The starting design is an antibody Fv whose loops sit across a largely helical face of its target, a molybdopterin cofactor biosynthesis MoaD-related C-terminal domain-containing protein from unclassified Chloroflexota. Every structure and binding verdict here comes from computation, and none has been measured.

Target sequence: MFQHIYELRSMPLWLLQIYLEEVNGILQENGWYIGPGWRAKIEKMNDFHIGSLSVGQVRLEWWGDEVANKEILPKLEQKMIRAGG

Starting design: VH: DVQLQESGPSLVKPSQTLSLTCSVTGDSISNSHWSWIRKFPGNRLEYMGYVTSSGNTLYNPSLKSRISITRDTSKNQYYLDLNSVTTEDTATYYCANGGLEYWGQGTLVTVSA VL: DIVLTQSPATLSVTPGNSVSLSCRASQSVGNNLHWYQQKSHESPRLLIKFASQLESGIPSRFSGSGSGTDFTLSINSVETEDFGMYFCQQSESPLFTFGGGTKLEIK

This is the structural model for those sequences.
């Protein structure tokens, strides 16, 4: 499996959870989302600061096989680019 | 492009259930989460809740015992049911996508005896 | 709930002048603050997302700034089509909330 790490600004944790569900992820007791040929974990990070500007950060750790990274991950990436929800 | 259209009655009597339909075109509702919002007389907007692609919901706590948001993916529609309405539920009701980027045109629902 | 307080409630302006509208959040929302315009008999229209990102198709005279709790929508050289209601909305919480609105009207 191949790893992809995302540090996402302006992405609330609750919304990333919804996006993982939208690509058929199922939350496990250990905090990982599991889908066909992939697994992912998300966590809230400390806010990012530049001067007086403060923005939230979340970390997405993704592991996918070749098929998941070709067919599923791009759909998730597109959702993470969209504004607001 | 995604388009949303509300439909349902414009007049509902107190104690009845307000039922609205949102018809979505330009995308499948199974790929996203979907929202209901209302605007009261006097221009106050209230987020009512959403339904997710897996059928999970979030409801505004002020409405929790009275609200239900459901969907029918075969019709590409989702629904609002608000039971036990009072005159305070008179508002323009909007459906919108989860990120509130695309809105329906709104439908005024008046609750009156 | 995250309360958004908009000021002023009404802002009277002569077309051609510039204005700023304020939105203050009761707790930090980072940059998860969005601005909408609503004209009479229309649905809300997204103008600015994530505090400062101009939505596609919105005129460049609109801009947004701020983060955390204090946010500003600016309109440079107001035009007659800009009159109407302006709302801020936060998405930091899954329970979205809106400000009370600012009415922009002709002076």
């Amino acid at each position: 499996m191949f790893q992809h790490i995302y540090e996402l600004r302006s992405m609330p944790l609750w919304l990333l959870q919804i996006y993982l569900e939208e690509v058929n992820g199922i939350l496990q007791e250990n905090g990982w989302y599991i889908g066909p040929g992939w697994r992912a974990k998300i966590e809230k990070m400390n806010d990012f600061h530049i001067g007086s500007l403060s923005v939230g950060q979340v970390r997405l750790e993704w592991w996918g096989d070749e098929v998941a990274n070709k067919e599923i991950l791009p759909k998730l990436e597109q959702k993470m680019i969209r504004a607001g929800g | 492009d995604v388009q949303l259209q509300e439909s349902g009655p414009s007049l509902v009597k107190p104690s009845q259930t307000l039922s609205l339909t949102c018809s979505v075109t330009g995308d499948s509702i199974s790929n996203s989460h979907w929202s209901w919002i209302r605007k009261f007389p006097g221009n106050r907007l209230e987020y009512m809740g959403y339904v997710t692609s897996s059928g999970n919901t979030l409801y505004n706590p002020s409405l929790k015992s009275r609200i239900s948001i459901t969907r029918d993916t075969s019709k590409n529609q989702y629904y609002l049911d608000l039971n036990s309405v009072t005159t305070e539920d008179t508002a323009t009701y909007y459906c919108a996508n989860g990120g509130l980027e695309y809105w329906g045109q709104g439908t005024l629902v008046t609750v009156s005896a | 709930d995250i309360v958004l307080t908009q000021s002023p409630a009404t802002l009277s302006v002569t077309p051609g002048n510039s204005v700023s509208l304020s939105c203050r959040a009761s707790q930090s929302v980072g940059n998860n603050l969005h601005w909408y315009q609503q004209k009479s008999h229309e649905s809300p229209r997204l103008l600015i997302k994530f505090a400062s990102q101009l939505e596609s198709g919105i005129p460049s005279r609109f801009s947004g700034s701020g983060s955390g709790t204090d946010f500003t929508l600016s309109i440079n050289s107001v035009e007659t089509e800009d009159f109407g209601m302006y709302f801020c909305q936060q998405s930091e919480s899954p329970l979205f909330t809106f400000g009370g609105g600012t009415k922009l009207e002709i002076k």

Binder residues carry H: for the heavy chain or L: for the light, numbered sequentially along each chain. Residues without a prefix belong to the target.

CDR-H1 and CDR-H2 meet Ile18, Glu21 and Glu22 on a target helix, while CDR-L3 gathers around Trp14. CDR-L1 reaches loop residues Ser10 and Pro12 and strand residue Val55. Near the target's C-terminus, L:Phe50 rests against Ala83 and Gly84, and the backbone of H:Asn31 hydrogen-bonds to Lys79. Each candidate makes one swap in the parent sequence, meaning the best design so far.

## Glutamate at L:96

Suppose L:Phe96Glu were introduced. What would happen to binding? It is predicted to weaken sharply.

In the parent, this CDR-L3 phenylalanine lies against the target's Trp14. With glutamate, the complex cannot be modelled reliably, so there are no new contacts to inspect. A plausible reading is that a charged group is a poor replacement for a hydrophobic surface beside the indole ring.

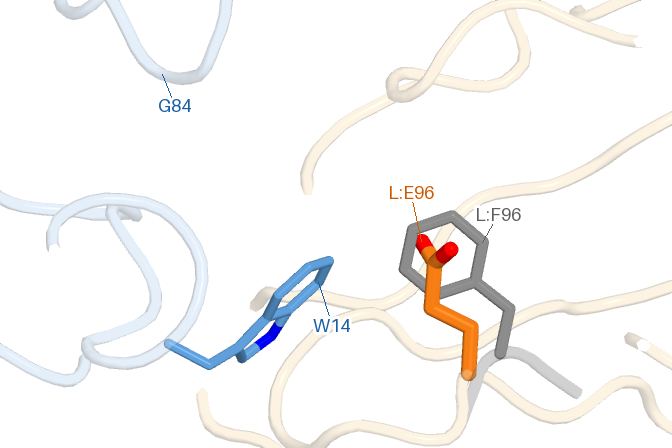
L:Phe96Glu near the target's Trp14 and Gly84, with the old side chain in gray, the new one in orange and target residues in blue. Here and below, any dashes link polar atoms that lie close in one sampled model; the description keeps to bonds found in a majority of the models.

## Tyrosine at H:101

Hypothetically, would H:Glu101Tyr make the binder better or worse? Much worse, the prediction says.

This CDR-H3 glutamate only grazes the target's Arg82, and the tyrosine candidate has no dependable binding geometry. Losing a negative charge near arginine could matter, as could adding a bulky ring. This swap alone cannot separate the two.

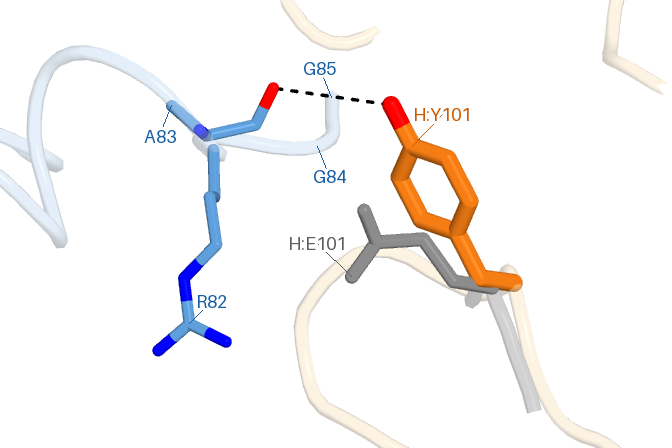
H:Glu101Tyr beside the target's Arg82, Ala83, Gly84 and Gly85.

## Tryptophan at L:50

Is the L:Phe50Trp variant a weaker or stronger partner? Apparently neither, as modelled.

The larger ring in CDR-L2 keeps phenylalanine's contacts with Ala83 and Gly84 and adds Ser10 and Arg82. There seems to be room for either aromatic, but touching more of the target brings no predicted gain. Phenylalanine stays.

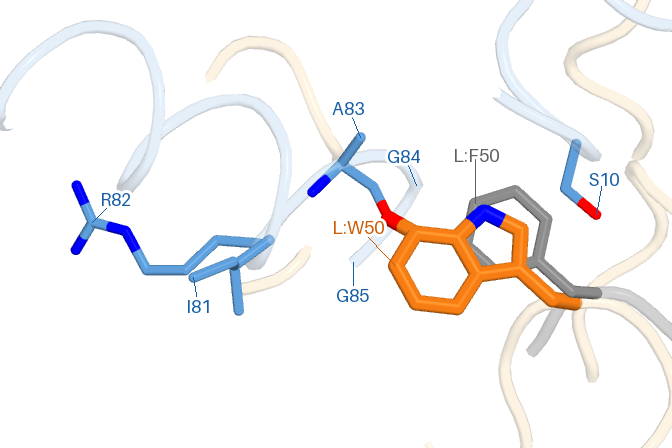
L:Phe50Trp with the target's Ser10 and the stretch from Ile81 to Gly85.

## Glutamate at L:93

Does L:Ser93Glu raise, lower or preserve binding? It lowers predicted binding.

The serine, in CDR-L3, just brushes Trp14, and with glutamate the binder's placement becomes uncertain. Such a faint contact does little to explain the drop, which we can attribute only to this swap in this parent.

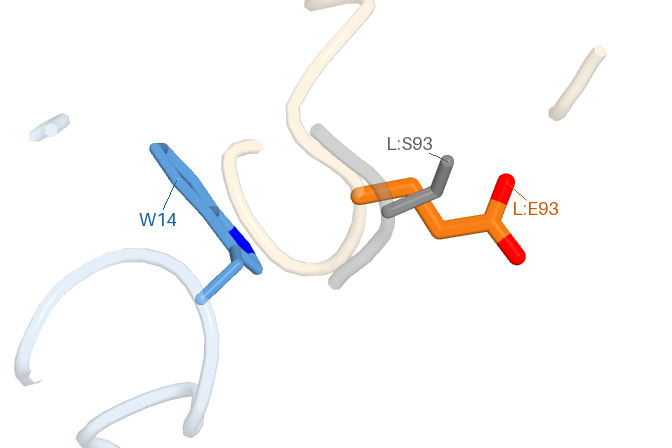
L:Ser93Glu next to the target's Trp14.

## Asparagine at H:101

If I ordered H:Glu101Asn, should I expect better or worse binding than the parent's? Neither; it is predicted to be about the same.

Asparagine gives up the faint touch on Arg82 and makes no lasting target contact. Elsewhere, framework residue L:Ser67 loses contact with Leu53. Since the negative charge appears dispensable, tyrosine's trouble more likely came from its bulk or shape. The starting design remains the parent.

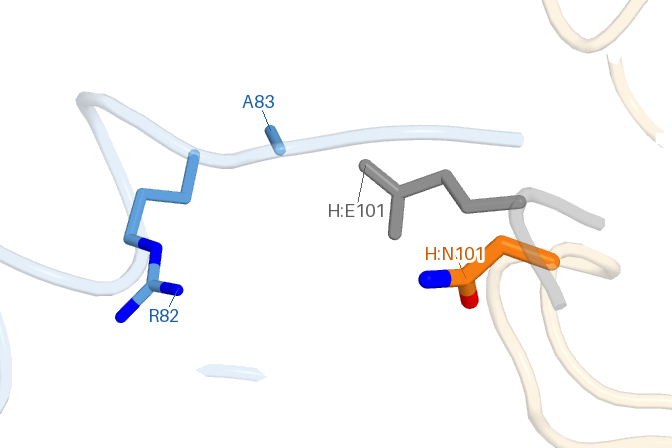
H:Glu101Asn near the target's Arg82 and Ala83.

## Leucine at L:96

Suppose we introduced L:Phe96Leu. How would binding respond? It is predicted to improve greatly.

Leucine sits against Trp14, just as phenylalanine did. Two contacts appear elsewhere: H:Thr52 meets Glu21, and L:Glu92 forms a salt bridge with Lys44. Perhaps the smaller side chain lets the Fv settle more comfortably while keeping the hydrophobic character that glutamate lacked. This candidate becomes the parent sequence.

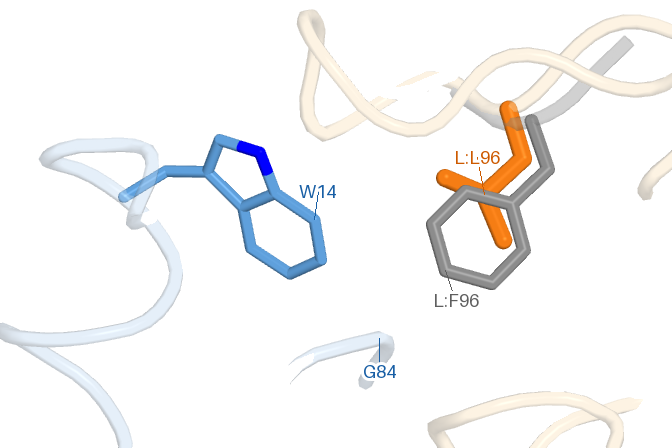
L:Phe96Leu with the target's Trp14 and Gly84.

## Glutamate at L:93, with leucine at L:96

Would L:Ser93Glu make this new parent better or worse? Neither, according to the prediction.

Glutamate now skims Trp14 much as serine does. The same swap was harmful alongside L:Phe96, so its effect depends on context, and the leucine-bearing interface may simply be more forgiving. With nothing gained, serine stays.

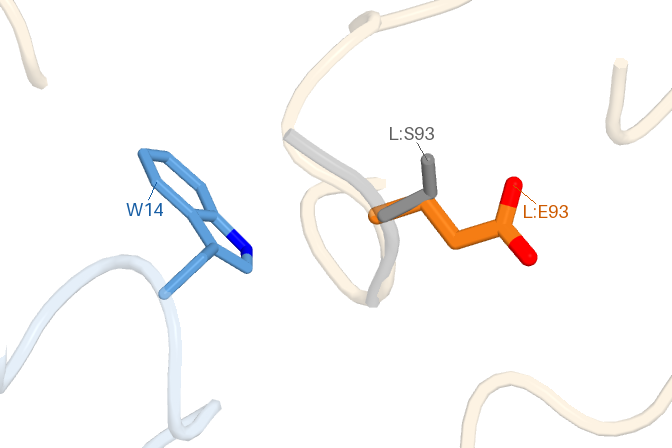
L:Ser93Glu beside the target's Trp14.

## Alanine at L:93

Is L:Ser93Ala a weaker or stronger partner for the target? Its computed binding is about level with the parent's.

Alanine retains the marginal contact with Trp14, suggesting that serine's hydroxyl contributes little. H:Thr52 and H:Ser54 lose contact with Glu21, and L:Phe50 with Ser10, at no evident cost. The parent is unchanged.

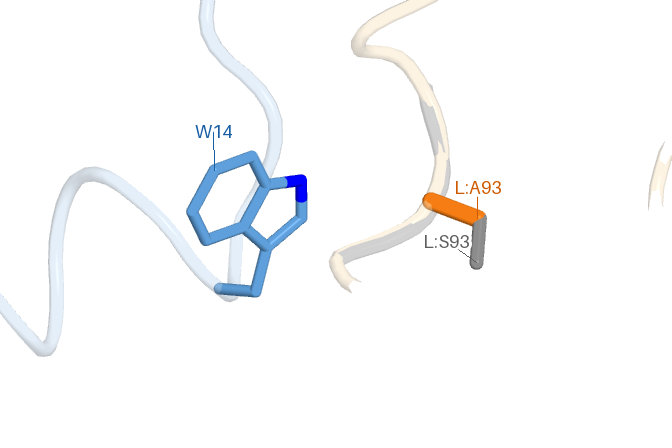
L:Ser93Ala and the target's Trp14.

## Tyrosine at L:34

Does L:His34Tyr raise, lower or preserve binding? It is expected to preserve it.

This CDR-L1 histidine lightly touches Gly84, whereas tyrosine finds no consistent partner on the target. The salt bridge from L:Glu92 to Lys44 also disappears, which suggests it is not essential to leucine's benefit at L:96. Histidine is kept.

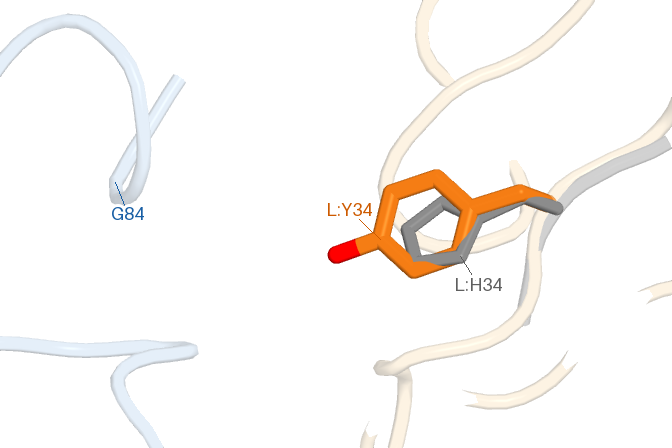
L:His34Tyr near the target's Gly84.

## Tryptophan at H:33

I'm deciding whether to order H:His33Trp. Does it bind better or worse than the parent? Better; predicted binding improves.

Histidine at this CDR-H1 position leans on Ile18 and hydrogen-bonds to Glu22 through both its backbone and its side chain. Tryptophan keeps the backbone bond and spreads across Trp14, Leu15 and Ile18. Covering this hydrophobic face of the helix probably outweighs the lost side-chain bond. The gain comes even though the H:Thr52 contact with Glu21 and the L:Glu92 salt bridge drop out. Tryptophan joins L:Leu96 in the parent sequence.

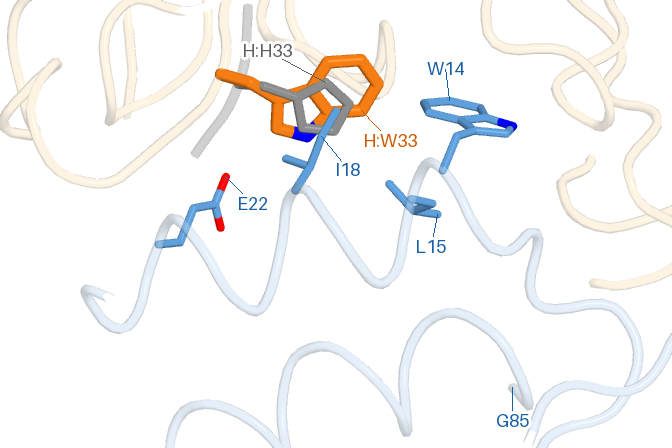
H:His33Trp among the target's Trp14, Leu15, Ile18, Glu22 and Gly85.

## Histidine at L:93

Suppose L:Ser93His were added. What would happen to binding? Probably little change at all, going by the model.

Even with its ring, histidine stays at the fringe of Trp14, like the serine it replaces. With leucine at L:96, small, acidic and aromatic replacements have all made little difference here. Serine is retained.

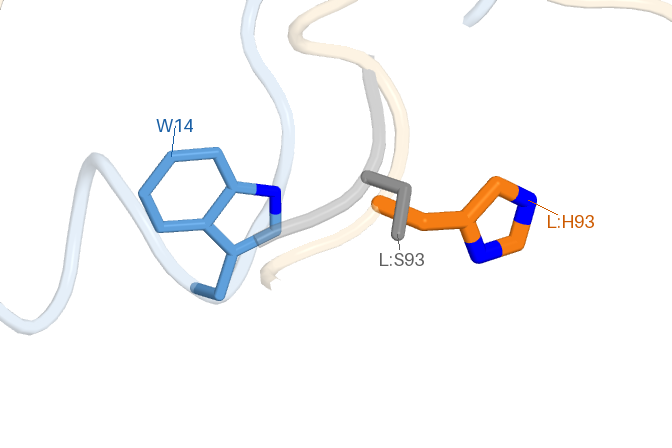
L:Ser93His alongside the target's Trp14.

## Leucine at L:31

Hypothetically, would L:Asn31Leu make the binder worse or better? Better, by the prediction.

In the current parent, this CDR-L1 asparagine hydrogen-bonds to Ser10. Leucine gives up that bond and nestles against Leu53 and Val55 on a target strand. Shielding these nonpolar side chains is likely worth more than a hydrogen bond that water could also supply. The swap is carried forward.

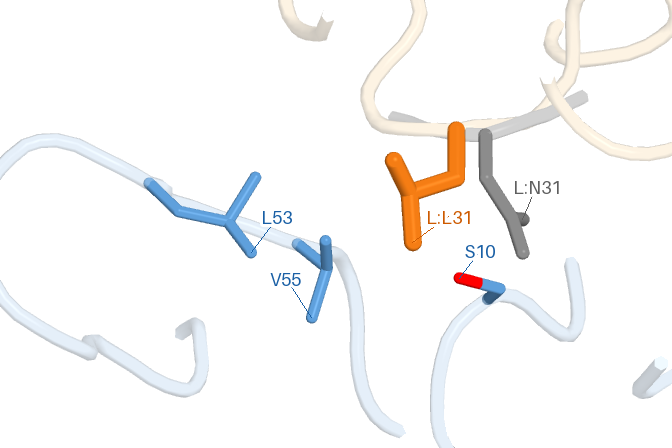
L:Asn31Leu with the target's Ser10, Leu53 and Val55.

## Leucine at L:32

Is the L:Asn32Leu variant a weaker or stronger partner? Neither, it appears from the computation.

Asparagine hydrogen-bonds to the backbone of Ser10, while leucine lies against Ser10 and Pro12. This resembles the trade made next door, but the target loop is more polar than the Leu53 and Val55 patch, so the new packing may only repay the lost bond. Asparagine stays.

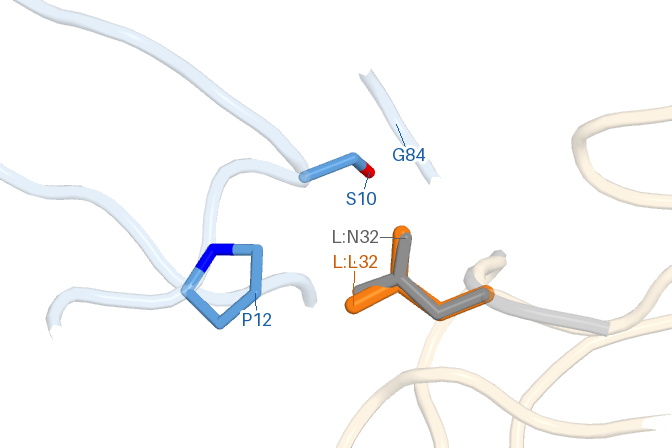
L:Asn32Leu near the target's Ser10, Pro12 and Gly84.

## Tyrosine at H:32

Does H:Ser32Tyr raise, lower or preserve binding? Predicted binding holds about steady.

Serine in this CDR-H1 position grazes Glu22, and tyrosine makes only glancing contact with Glu22 and Lys79. H:Thr52 regains contact with Glu21, while H:Asn31 loses its backbone bond to Lys79. These shifts may cancel, and the ring finds no hydrophobic patch to cover. The parent stands.

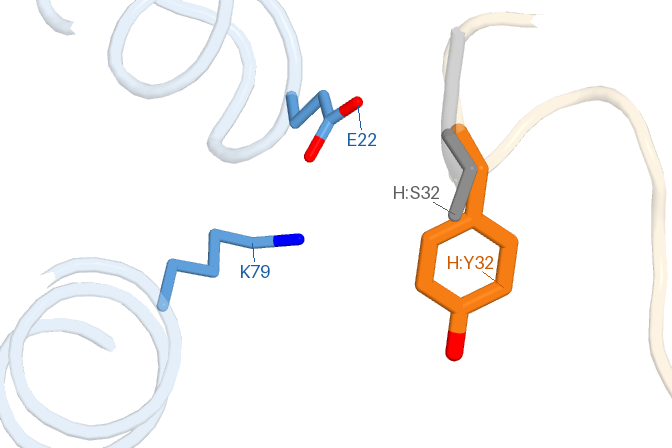
H:Ser32Tyr beside the target's Glu22 and Lys79.

## Threonine at H:30

Were I to order H:Ser30Thr, would it bind better or worse than the parent? Neither; the prediction is about the same.

Although the position is in CDR-H1, neither side chain makes a sustained contact with the target, so the extra methyl group presumably has nothing to act on. The swap is not kept.

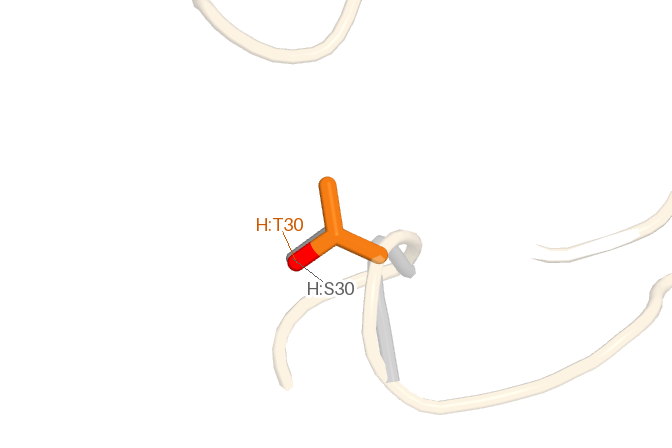
H:Ser30Thr, with no target residue close enough to be drawn.

## What this target wants

The best design overall is H:His33Trp + L:Asn31Leu + L:Phe96Leu. It is predicted to bind far better than the start, with a confidently modelled interface.

Final design: VH: DVQLQESGPSLVKPSQTLSLTCSVTGDSISNSWWSWIRKFPGNRLEYMGYVTSSGNTLYNPSLKSRISITRDTSKNQYYLDLNSVTTEDTATYYCANGGLEYWGQGTLVTVSA VL: DIVLTQSPATLSVTPGNSVSLSCRASQSVGLNLHWYQQKSHESPRLLIKFASQLESGIPSRFSGSGSGTDFTLSINSVETEDFGMYFCQQSESPLLTFGGGTKLEIK

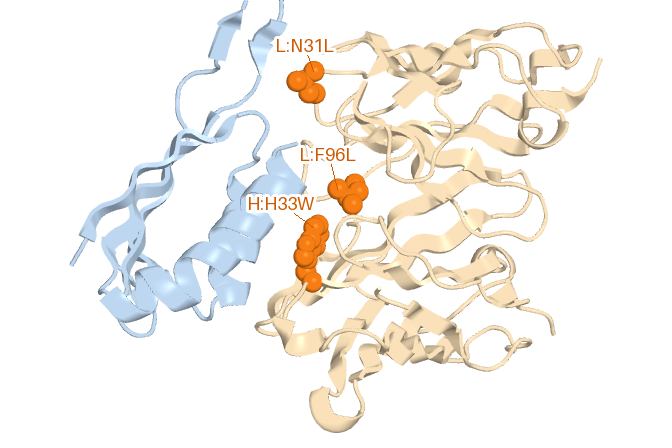
The final complex, with the target in pale blue, the binder in pale orange and side chains that differ from the start as orange spheres.

The predictions favor well-fitted hydrophobic side chains at three positions. L:96 prefers leucine to phenylalanine against Trp14, the largest gain seen. H:33 favors a broad tryptophan ring across Trp14, Leu15 and Ile18, and L:31 favors leucine against Leu53 and Val55.

Around these, the final model has L:Pro94 against Trp14, H:Tyr50 and H:Thr52 against Ile18, and an aromatic at L:50 over Ala83 and Gly84. Hydrogen bonds run from H:Thr52, H:Ser53 and the H:Trp33 backbone to Glu21 or Glu22, from L:Asn32 to Ser10, and from the backbones of L:Glu92 and H:Asn31 to Trp14 and Lys79, respectively. Most of these supporting positions were never varied, so their preferences remain open.

The predictions argue against glutamate at L:96, tyrosine at H:101, and glutamate at L:93 when L:96 is phenylalanine. Extra bulk at L:50, L:34, L:93, H:30 or H:32 brings no computed benefit, nor does leucine at L:32. Added hydrophobic surface appears to pay off where it meets the target's own nonpolar side chains, on the Trp14 helix and the Leu53 strand.